# Shaping an antibody Fv against a bacterial carrier domain

The target is a bacterial carrier domain-containing protein: MDPAVRTFVDDIDATIRRFVRVPFTDASTLAEIGLDSLTTLRVVAALVPDGDREIDLAELADLKTLGQFRAWVAGQVTR

The starting Fv: VH: EVTLKESGPALVKPTQTLTLTCTFSGFPLNYGFLAIGWIRQPPGKALEWLANIWANDRKYYNPSLKNRLTISKDTSKNQVVLTMTNMDPVDTATYYCARAVRRMALVWGQGTMVTVSS VL: DIQMTQSPSSLSASVGDRVTITCLASEDIYDKLAWYQQKPGKAPKLLIYAADILESGVPSRFSGSGSGTDYTLTISSLQPEDFATYYCQQYDSNSPTFGGGTKVEIK

In silico complex, binder last:
């Protein structure tokens, strides 16, 4: 794995851990780990570079698992 | 192995424009979260982040430098170029380029010392 | 800009000592803090990111801690190769900023 990818994923997980106090995996649902819509937006604001990028709320509403959330964040920063 | 190397003049006169090139290898600059950043360090002083450019050509410039900076890339050559206008003796520093993730410098070049003097 | 206040600016220590360096941010940086080591004439080297995650290949005697505005780098048992200058850096804002550095010298 490219060290830059590992570092990026680690930083995402560290940010998520500020808001999620239970164990989680890629299969964990956002609901079961306590990421309600407001908390999810706060995590996204902390993760997306430059902080002023428009966020597609419909895309966010379709995410169900942490693995989907991580993939979505990676897609936002690679555009 | 990831490497970066800075090149450019060691001596620049006041008011001249400094042009620095970062040549990198061992990684493609094609992930959106990857950037090449420029950081400087005056002799015996702290580090200062100057600019960075992401793979998607988005750019950051340190606002304290008041439009003196321009950053660009040539991905076919694995190069990033920084220009800094109106150089002054206070700009004497070692200039580093770095592979950046989330605005932190993961891998640094060896640095190039630039002296601004008459 | 987020100001980073690093302390002490220098310290003297012996091999085997426990060394603690602190970094205070002017506002919450949400654990988005990196620590770098720089030896004379060399580029800085990333040690820690996300406040407490060790970069690959960094010895386990280095650790990071803290939250909010208060962050700490600890070297549990100082080794001869650890005499260097250490910098913190926040990467929470669009304008990343560094602390002033802490020079760790041999006693």
């Amino acid at each position: 794995m490219d060290p830059a990818v590992r570092t990026f994923v680690d930083d995402i997980d560290a940010t998520i851990r500020r808001f999620v106090r239970v164990p989680f995996t890629d299969a964990s649902t956002l609901a079961e780990i306590g990421l309600d819509s407001l908390t999810t937006l706060r995590v996204v604001a902390a993760l997306v570079p430059d902080g002023d990028r428009e966020i597609d709320l419909a895309e966010l509403a379709d995410l169900k698992t942490l693995g989907q959330f991580r993939a979505w964040v990676a897609g936002q920063v690679t555009r | 192995e990831v490497t970066l190397k800075e090149s450019g003049p060691a001596l620049v006169k006041p008011t001249q424009t400094l042009t620095l090139t970062c040549t990198f290898s061992g990684f493609p600059l094609n992930y959106g979260f990857l950037a090449i950043g420029w950081i400087r360090q005056p002799p015996g002083k702290a580090l200062e982040w100057l600019a960075n450019i992401w793979a998607n050509d988005r750019k950051y410039y340190n606002p304290s430098l008041k439009n003196r900076l321009t950053i660009s890339k040539d991905t076919s050559k694995n190069q990033v170029v920084l220009t800094m206008t109106n150089m002054d003796p206070v700009d004497t520093a070692t200039y580093y380029c770095a592979r950046a993730v989330r605005r932190m410098a993961l891998v640094w070049g060896q640095g190039t010392m630039v002296t601004v003097s008459s | 800009d987020i100001q980073m206040t690093q302390s002490p600016s220098s310290l003297s220590a012996s091999v085997g000592d426990r060394v603690t360096i602190t970094c205070l941010a002017s506002e919450d940086i949400y654990d988005k803090l990196a620590w770098y080591q720089q030896k004379p004439g060399k580029a800085p080297k990333l040690l820690i990111y996300a406040a407490d995650i060790l970069e690959s290949g960094v010895p386990s005697r280095f650790s990071g801690s803290g939250s909010g505005t208060d962050y700490t780098l600890t070297i549990s048992s100082l080794q001869p190769e650890d005499f260097a200058t250490y910098y913190c850096q926040q990467y929470d804002s669009n304008s990343p900023t560094f602390g002033g550095g802490t020079k760790v010298e041999i006693k």

Numbering is sequential along each chain. Binder residues carry VH or VL; all others are the target's.

The site centres on a helix that mixes nonpolar A4, V5 and F8 with polar T7 and charged D10, D11 and R18. Nearby lie D2, the stretch from A45 to D52, and the C-terminus. Every structure and binding effect described here is computed rather than measured.

## The charged rim and the surface around T7

The first variant combines VH R99→V, VL D31→Q and VL N94→Y, and is predicted to bind worse. The original residues form salt bridges with D2 and R18 and a hydrogen bond to the D50 backbone, respectively. The variant cannot be placed reliably, but neutral replacements cannot keep either salt bridge, a plausible cost.

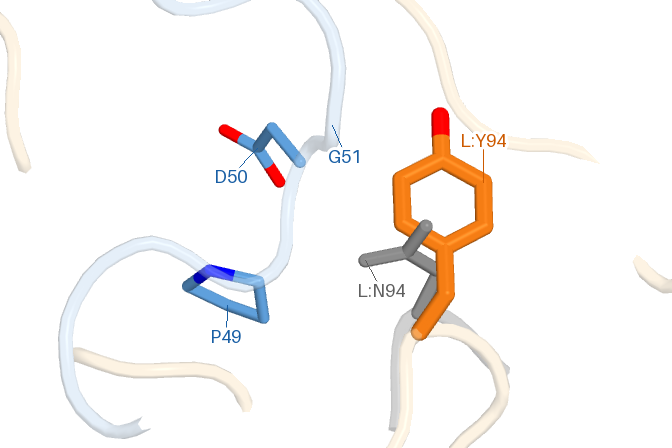
VL N94→Y beside P49, D50 and G51, with the old side chain gray, the new one orange and target residues blue. Throughout, dashed lines are the polar contacts of just the one model drawn; only those that persist from model to model count as bonds in the text.

With VH M104→N, VL A50→W and VL N94→K, the modelled interface deteriorates sharply. In the starting design, VH M104 rests against T7, VL A50 grazes D11 and A14, and VL N94 bonds to D50. No dependable structure emerges; tryptophan may be too bulky so close to the helix.

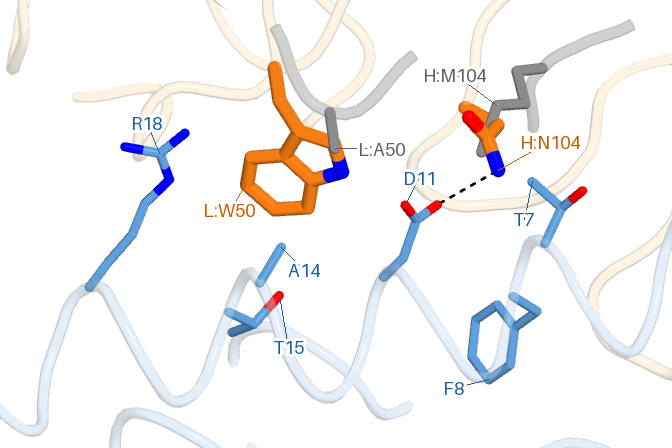
VL A50→W and VH M104→N near T7, F8, D11 and A14.

VH M104→R, VH A105→F and VL I53→T make the Fv much less likely to bind, by the model. VH A105 has no stable contact to lose, whereas VH M104 and VL I53 lie against T7 and D10. Polar replacements may spoil that packing, though their placement is uncertain.

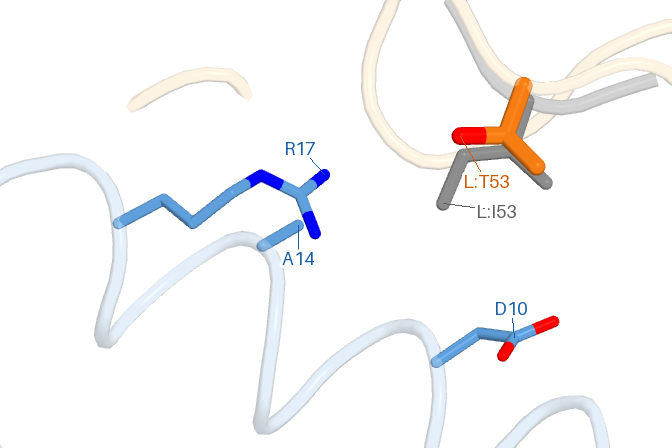
VL I53→T, overlaid on the earlier pose, near D10, A14 and R17.

Predicted binding is worse with VH R103→N, VH M104→V and VL I53→R. The new VL arginine turns packing against D10 into a salt bridge, but also approaches the positive R17. Meanwhile, VH N103 loses the bridge to D50, and the shorter VH V104 no longer holds T7. The new charge pair apparently cannot cover these costs.

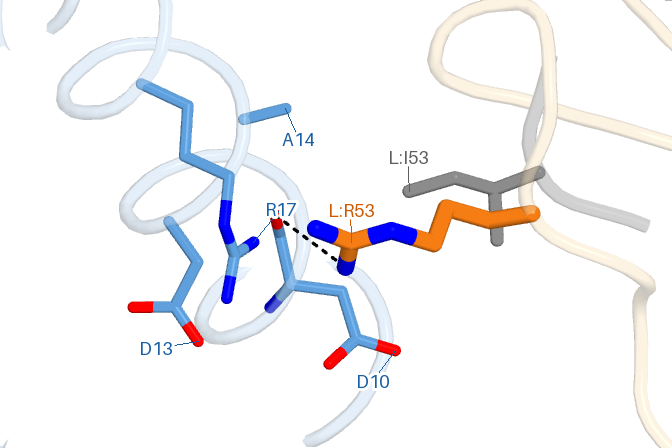
VL I53→R among D10, D13, A14 and R17.

## Around D11 and the nonpolar patch

Under VH G32→L, VH R102→E and VL Y91→F, the modelled interface deteriorates greatly. VH G32 only brushes V77 and T78, but VH R102 pairs with D11, lies against F8 and L47, and hydrogen-bonds to the A46 and L47 backbone. VL Y91 also bonds to D11. The new arrangement is unresolved, but glutamate would probably repel D11, and phenylalanine lacks tyrosine's hydroxyl.

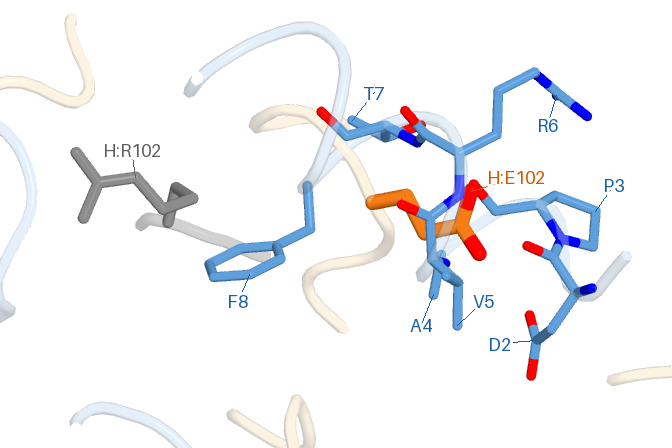
VH R102→E, overlaid on the earlier pose, with target residues D2 through F8.

The variant with VH G32→N, VH L34→F and VL D92→L is predicted to bind better. VH N32 settles against T78, VH F34 extends a marginal A4 contact into packing with A4 and V5, and VL L92 reaches A46 where aspartate had no stable partner. Elsewhere, VH R58 shifts its packing from D50 to R79, VL Y30 gains A46, and VH F33 releases A4 and V77. Better coverage of small nonpolar residues may explain the gain. This becomes the running best, and all three swaps carry forward.

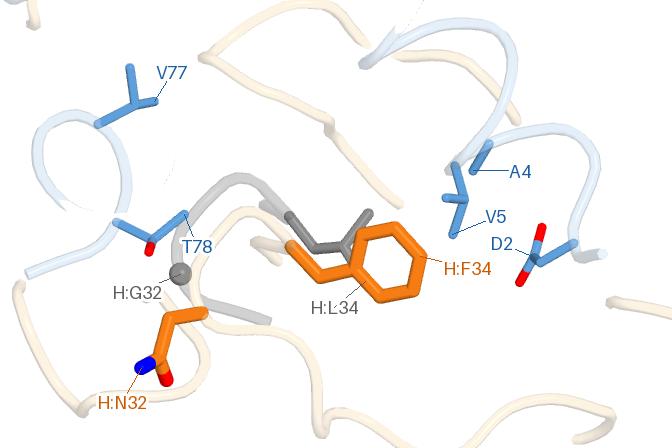
VH L34→F and VH G32→N beside A4, V5, V77 and T78.

Adding VH R99→H, VL D31→F and VL L92→E makes binding less likely, by the model. VH H99 meets A4 but gives up the D2 salt bridge, and VL F31 lies against R18 without pairing with its charge. VL E92 only skims A46 and P49, where leucine packed against A46. Packing seems a poor substitute for these charge pairs.

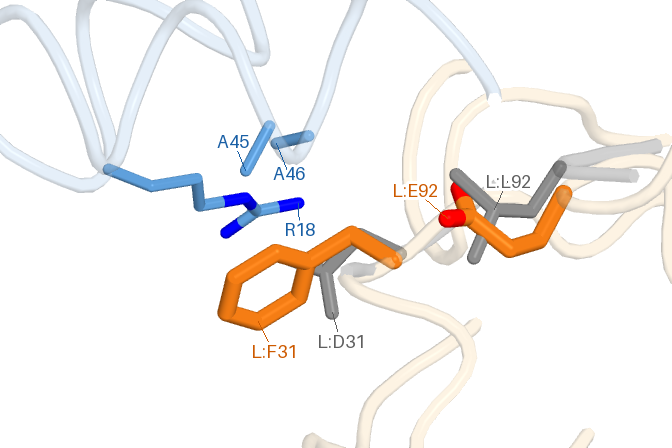
VL L92→E and VL D31→F near R18, A45 and A46.

VH N32→L, VH R103→N and VL Y49→G give far worse predicted binding. In the running best, VH N32 contacts T78 and VH R103 contacts P49, while VL Y49 covers T7 and D10 and hydrogen-bonds to the latter. The model finds no trustworthy placement; removing the whole tyrosine side chain is one likely contributor.

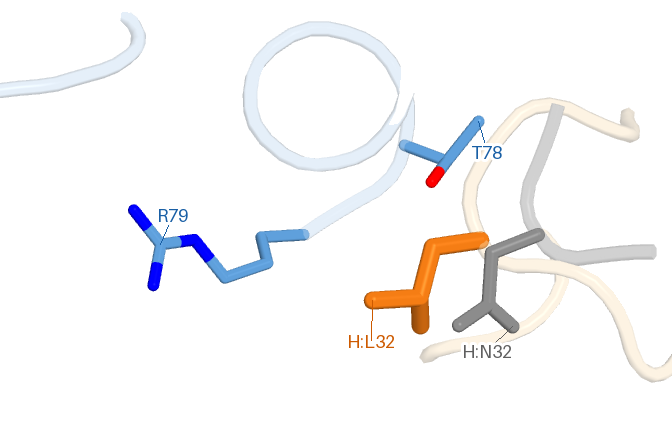
VH N32→L, overlaid on the earlier pose, beside T78 and R79.

The modelled interface improves with VH Y31→L, VH L106→M and VL S56→W. VH L31 gives up tyrosine's contact with V5, VH M106 keeps leucine's partners A4 and T7, and VL W56 adds only a glancing touch on R6. These contacts do not explain the gain. All three swaps join the running best.

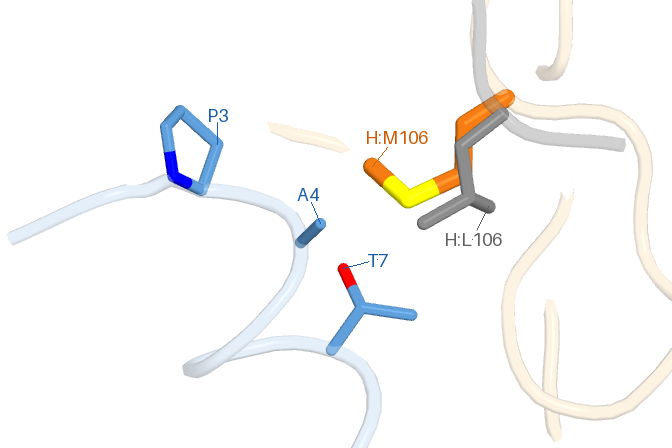
VH L106→M next to P3, A4 and T7.

With VH N30→D, VH R102→F and VL E55→A, the Fv is predicted to bind worse. VH position 30 stays out of steady contact, and VL A55 loses only a faint touch on T7. VH F102 nestles among F8, D11, I12, L47 and V77, but forfeits arginine's salt bridge to D11 and hydrogen bond to the L47 backbone. This pocket appears to need polar partners as well as bulk.

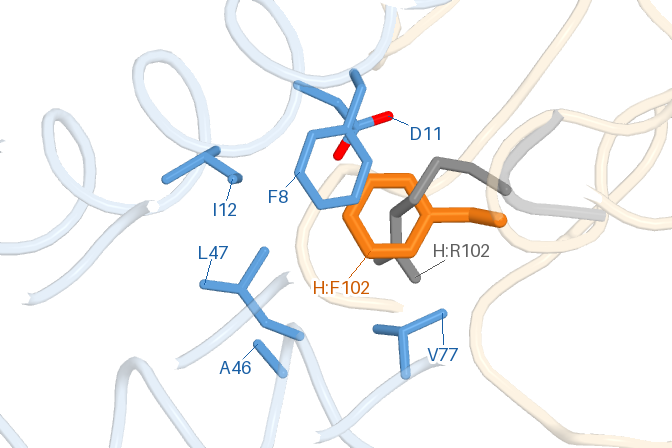
VH R102→F among F8, D11, I12, L47 and V77.

VH N32→A, VH R102→V and VL K32→N leave the Fv far less likely to bind, by the model. Beforehand, VH N32 touches T78, both VH R102 and VL K32 form salt bridges with D11, and the lysine also hydrogen-bonds to T15. The new contacts are uncertain, but depriving D11 of both positive partners is probably costly.

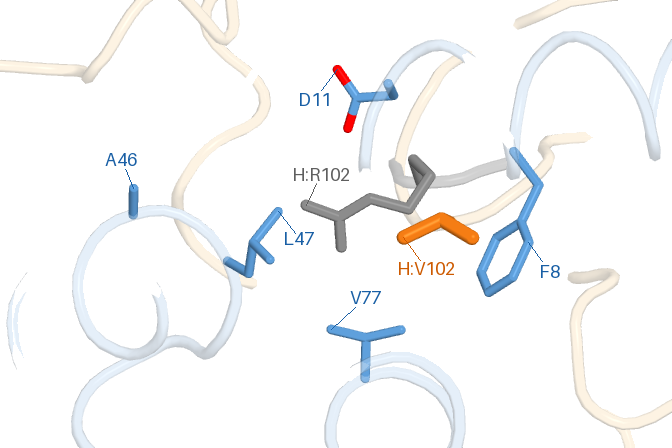
VH R102→V, overlaid on the earlier pose, near F8, D11, A46 and L47.

## The D52 flank and the helix face

Predicted binding worsens with VH N32→S, VH Y60→D and VL Y30→V. VH S32 keeps T78 and adds a hydrogen bond to the A74 backbone, while VL V30 keeps A46 and trades A45 for R18. VH D60 loses tyrosine's hydrogen bond to D52, and its negative charge may suit that acidic flank poorly.

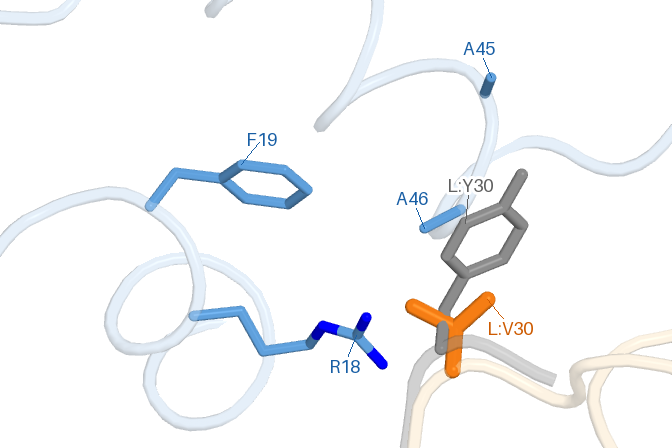
VL Y30→V beside R18, F19, A45 and A46.

The modelled interface deteriorates severely with VH F33→A, VH M106→Y and VL L92→T. All three outgoing residues provide packing: VH F33 with V5, F8 and T78, VH M106 with A4 and T7, and VL L92 with A46. No reliable complex shows what follows, but alanine may leave a hollow and tyrosine may crowd the helix.

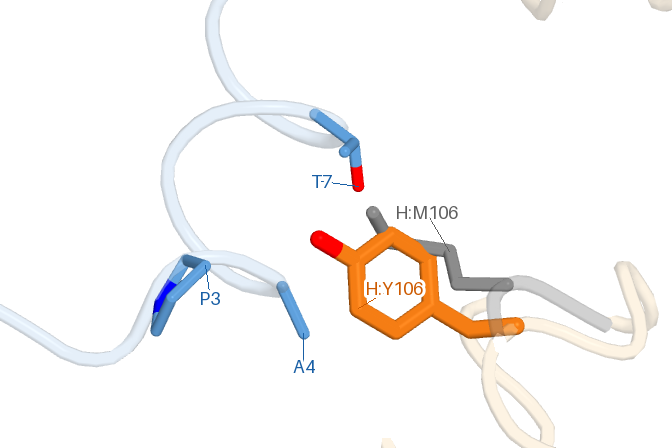
VH M106→Y next to P3, A4 and T7.

A variant carrying VH Y60→W, VL A50→G and VL N94→Y is predicted to bind much worse. VH W60 loses the hydrogen bond to D52. VL Y94 keeps its own bond to D52 while its packing moves from P49 to D50 and D52, and VL position 50 remains marginal. Elsewhere, VH R58 nears the like-charged R53 and VH R102 loses packing with D11, so the damage may be spread out.

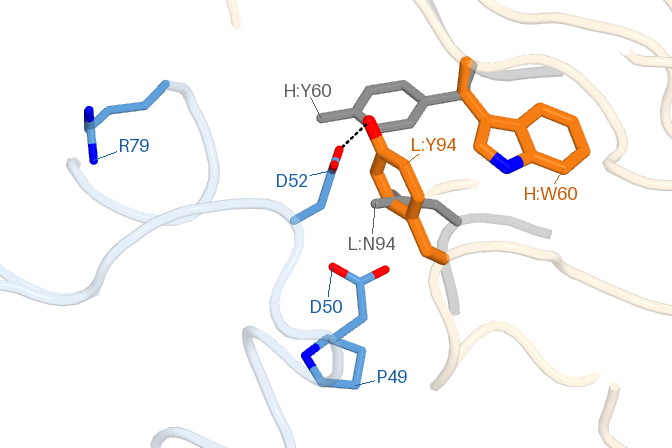
VL N94→Y and VH Y60→W near P49, D50, D52 and R79.

VH A100→V, VH A105→P and VL E55→Q make the Fv more likely to bind, by the model. Neither VH position holds the target before or after, VL position 55 still just brushes T7, and VH F33 loses V5. The contacts offer no explanation, although valine and proline might steady the CDR-H3 loop. The running best takes on all three swaps.

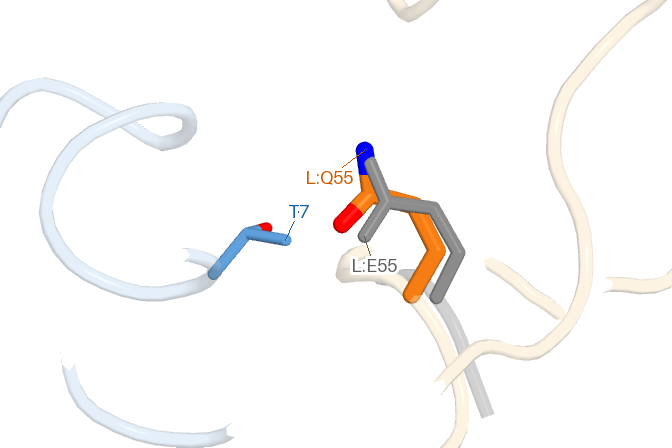
VL E55→Q beside T7.

## The whole interface

The overall best design, predicted to bind far better than the start, is: VH: EVTLKESGPALVKPTQTLTLTCTFSGFPLNLNFFAIGWIRQPPGKALEWLANIWANDRKYYNPSLKNRLTISKDTSKNQVVLTMTNMDPVDTATYYCARVVRRMPMVWGQGTMVTVSS VL: DIQMTQSPSSLSASVGDRVTITCLASEDIYDKLAWYQQKPGKAPKLLIYAADILQWGVPSRFSGSGSGTDYTLTISSLQPEDFATYYCQQYLSNSPTFGGGTKVEIK

It carries VH Y31→L, VH G32→N, VH L34→F, VH A100→V, VH A105→P, VH L106→M, VL E55→Q, VL S56→W and VL D92→L. Because the swaps arrive in groups, none earns individual credit.

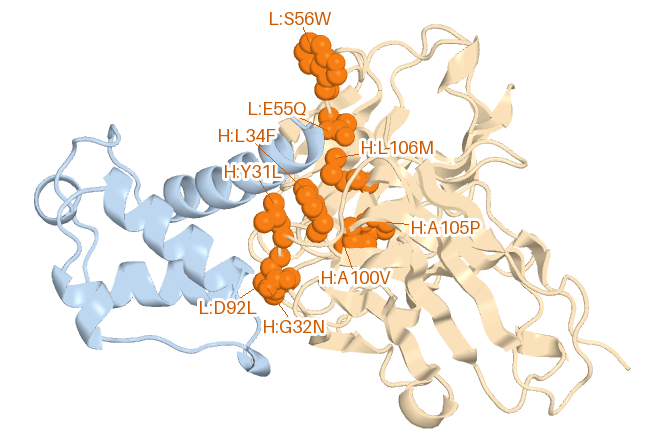
The final complex, with the target pale blue, the binder pale orange and side chains that differ from the start as orange spheres.

The predictions favor a binder that answers the target's charges. D11 takes positive VH R102 and VL K32 plus the hydroxyl of VL Y91; D2 takes VH R99; and R18 takes acidic VL D28 and VL D31. Hydrogen-bonding side chains serve the other acids, with VL Y49 at D10, and VH Y60 and VL N94 at D52.

Around these, the predictions favor nonpolar packing from VH F33, VH F34, VH V101 and VH M106 across A4, T7 and F8, and from VL Y30 and VL L92 at A46, with polar VH N32 against T78. They disfavor variants that trade the salt bridges to D2, D11 or R18 for packing, strip away contacting aromatic rings, replace VH M104, or put acidic side chains near D11 or D52.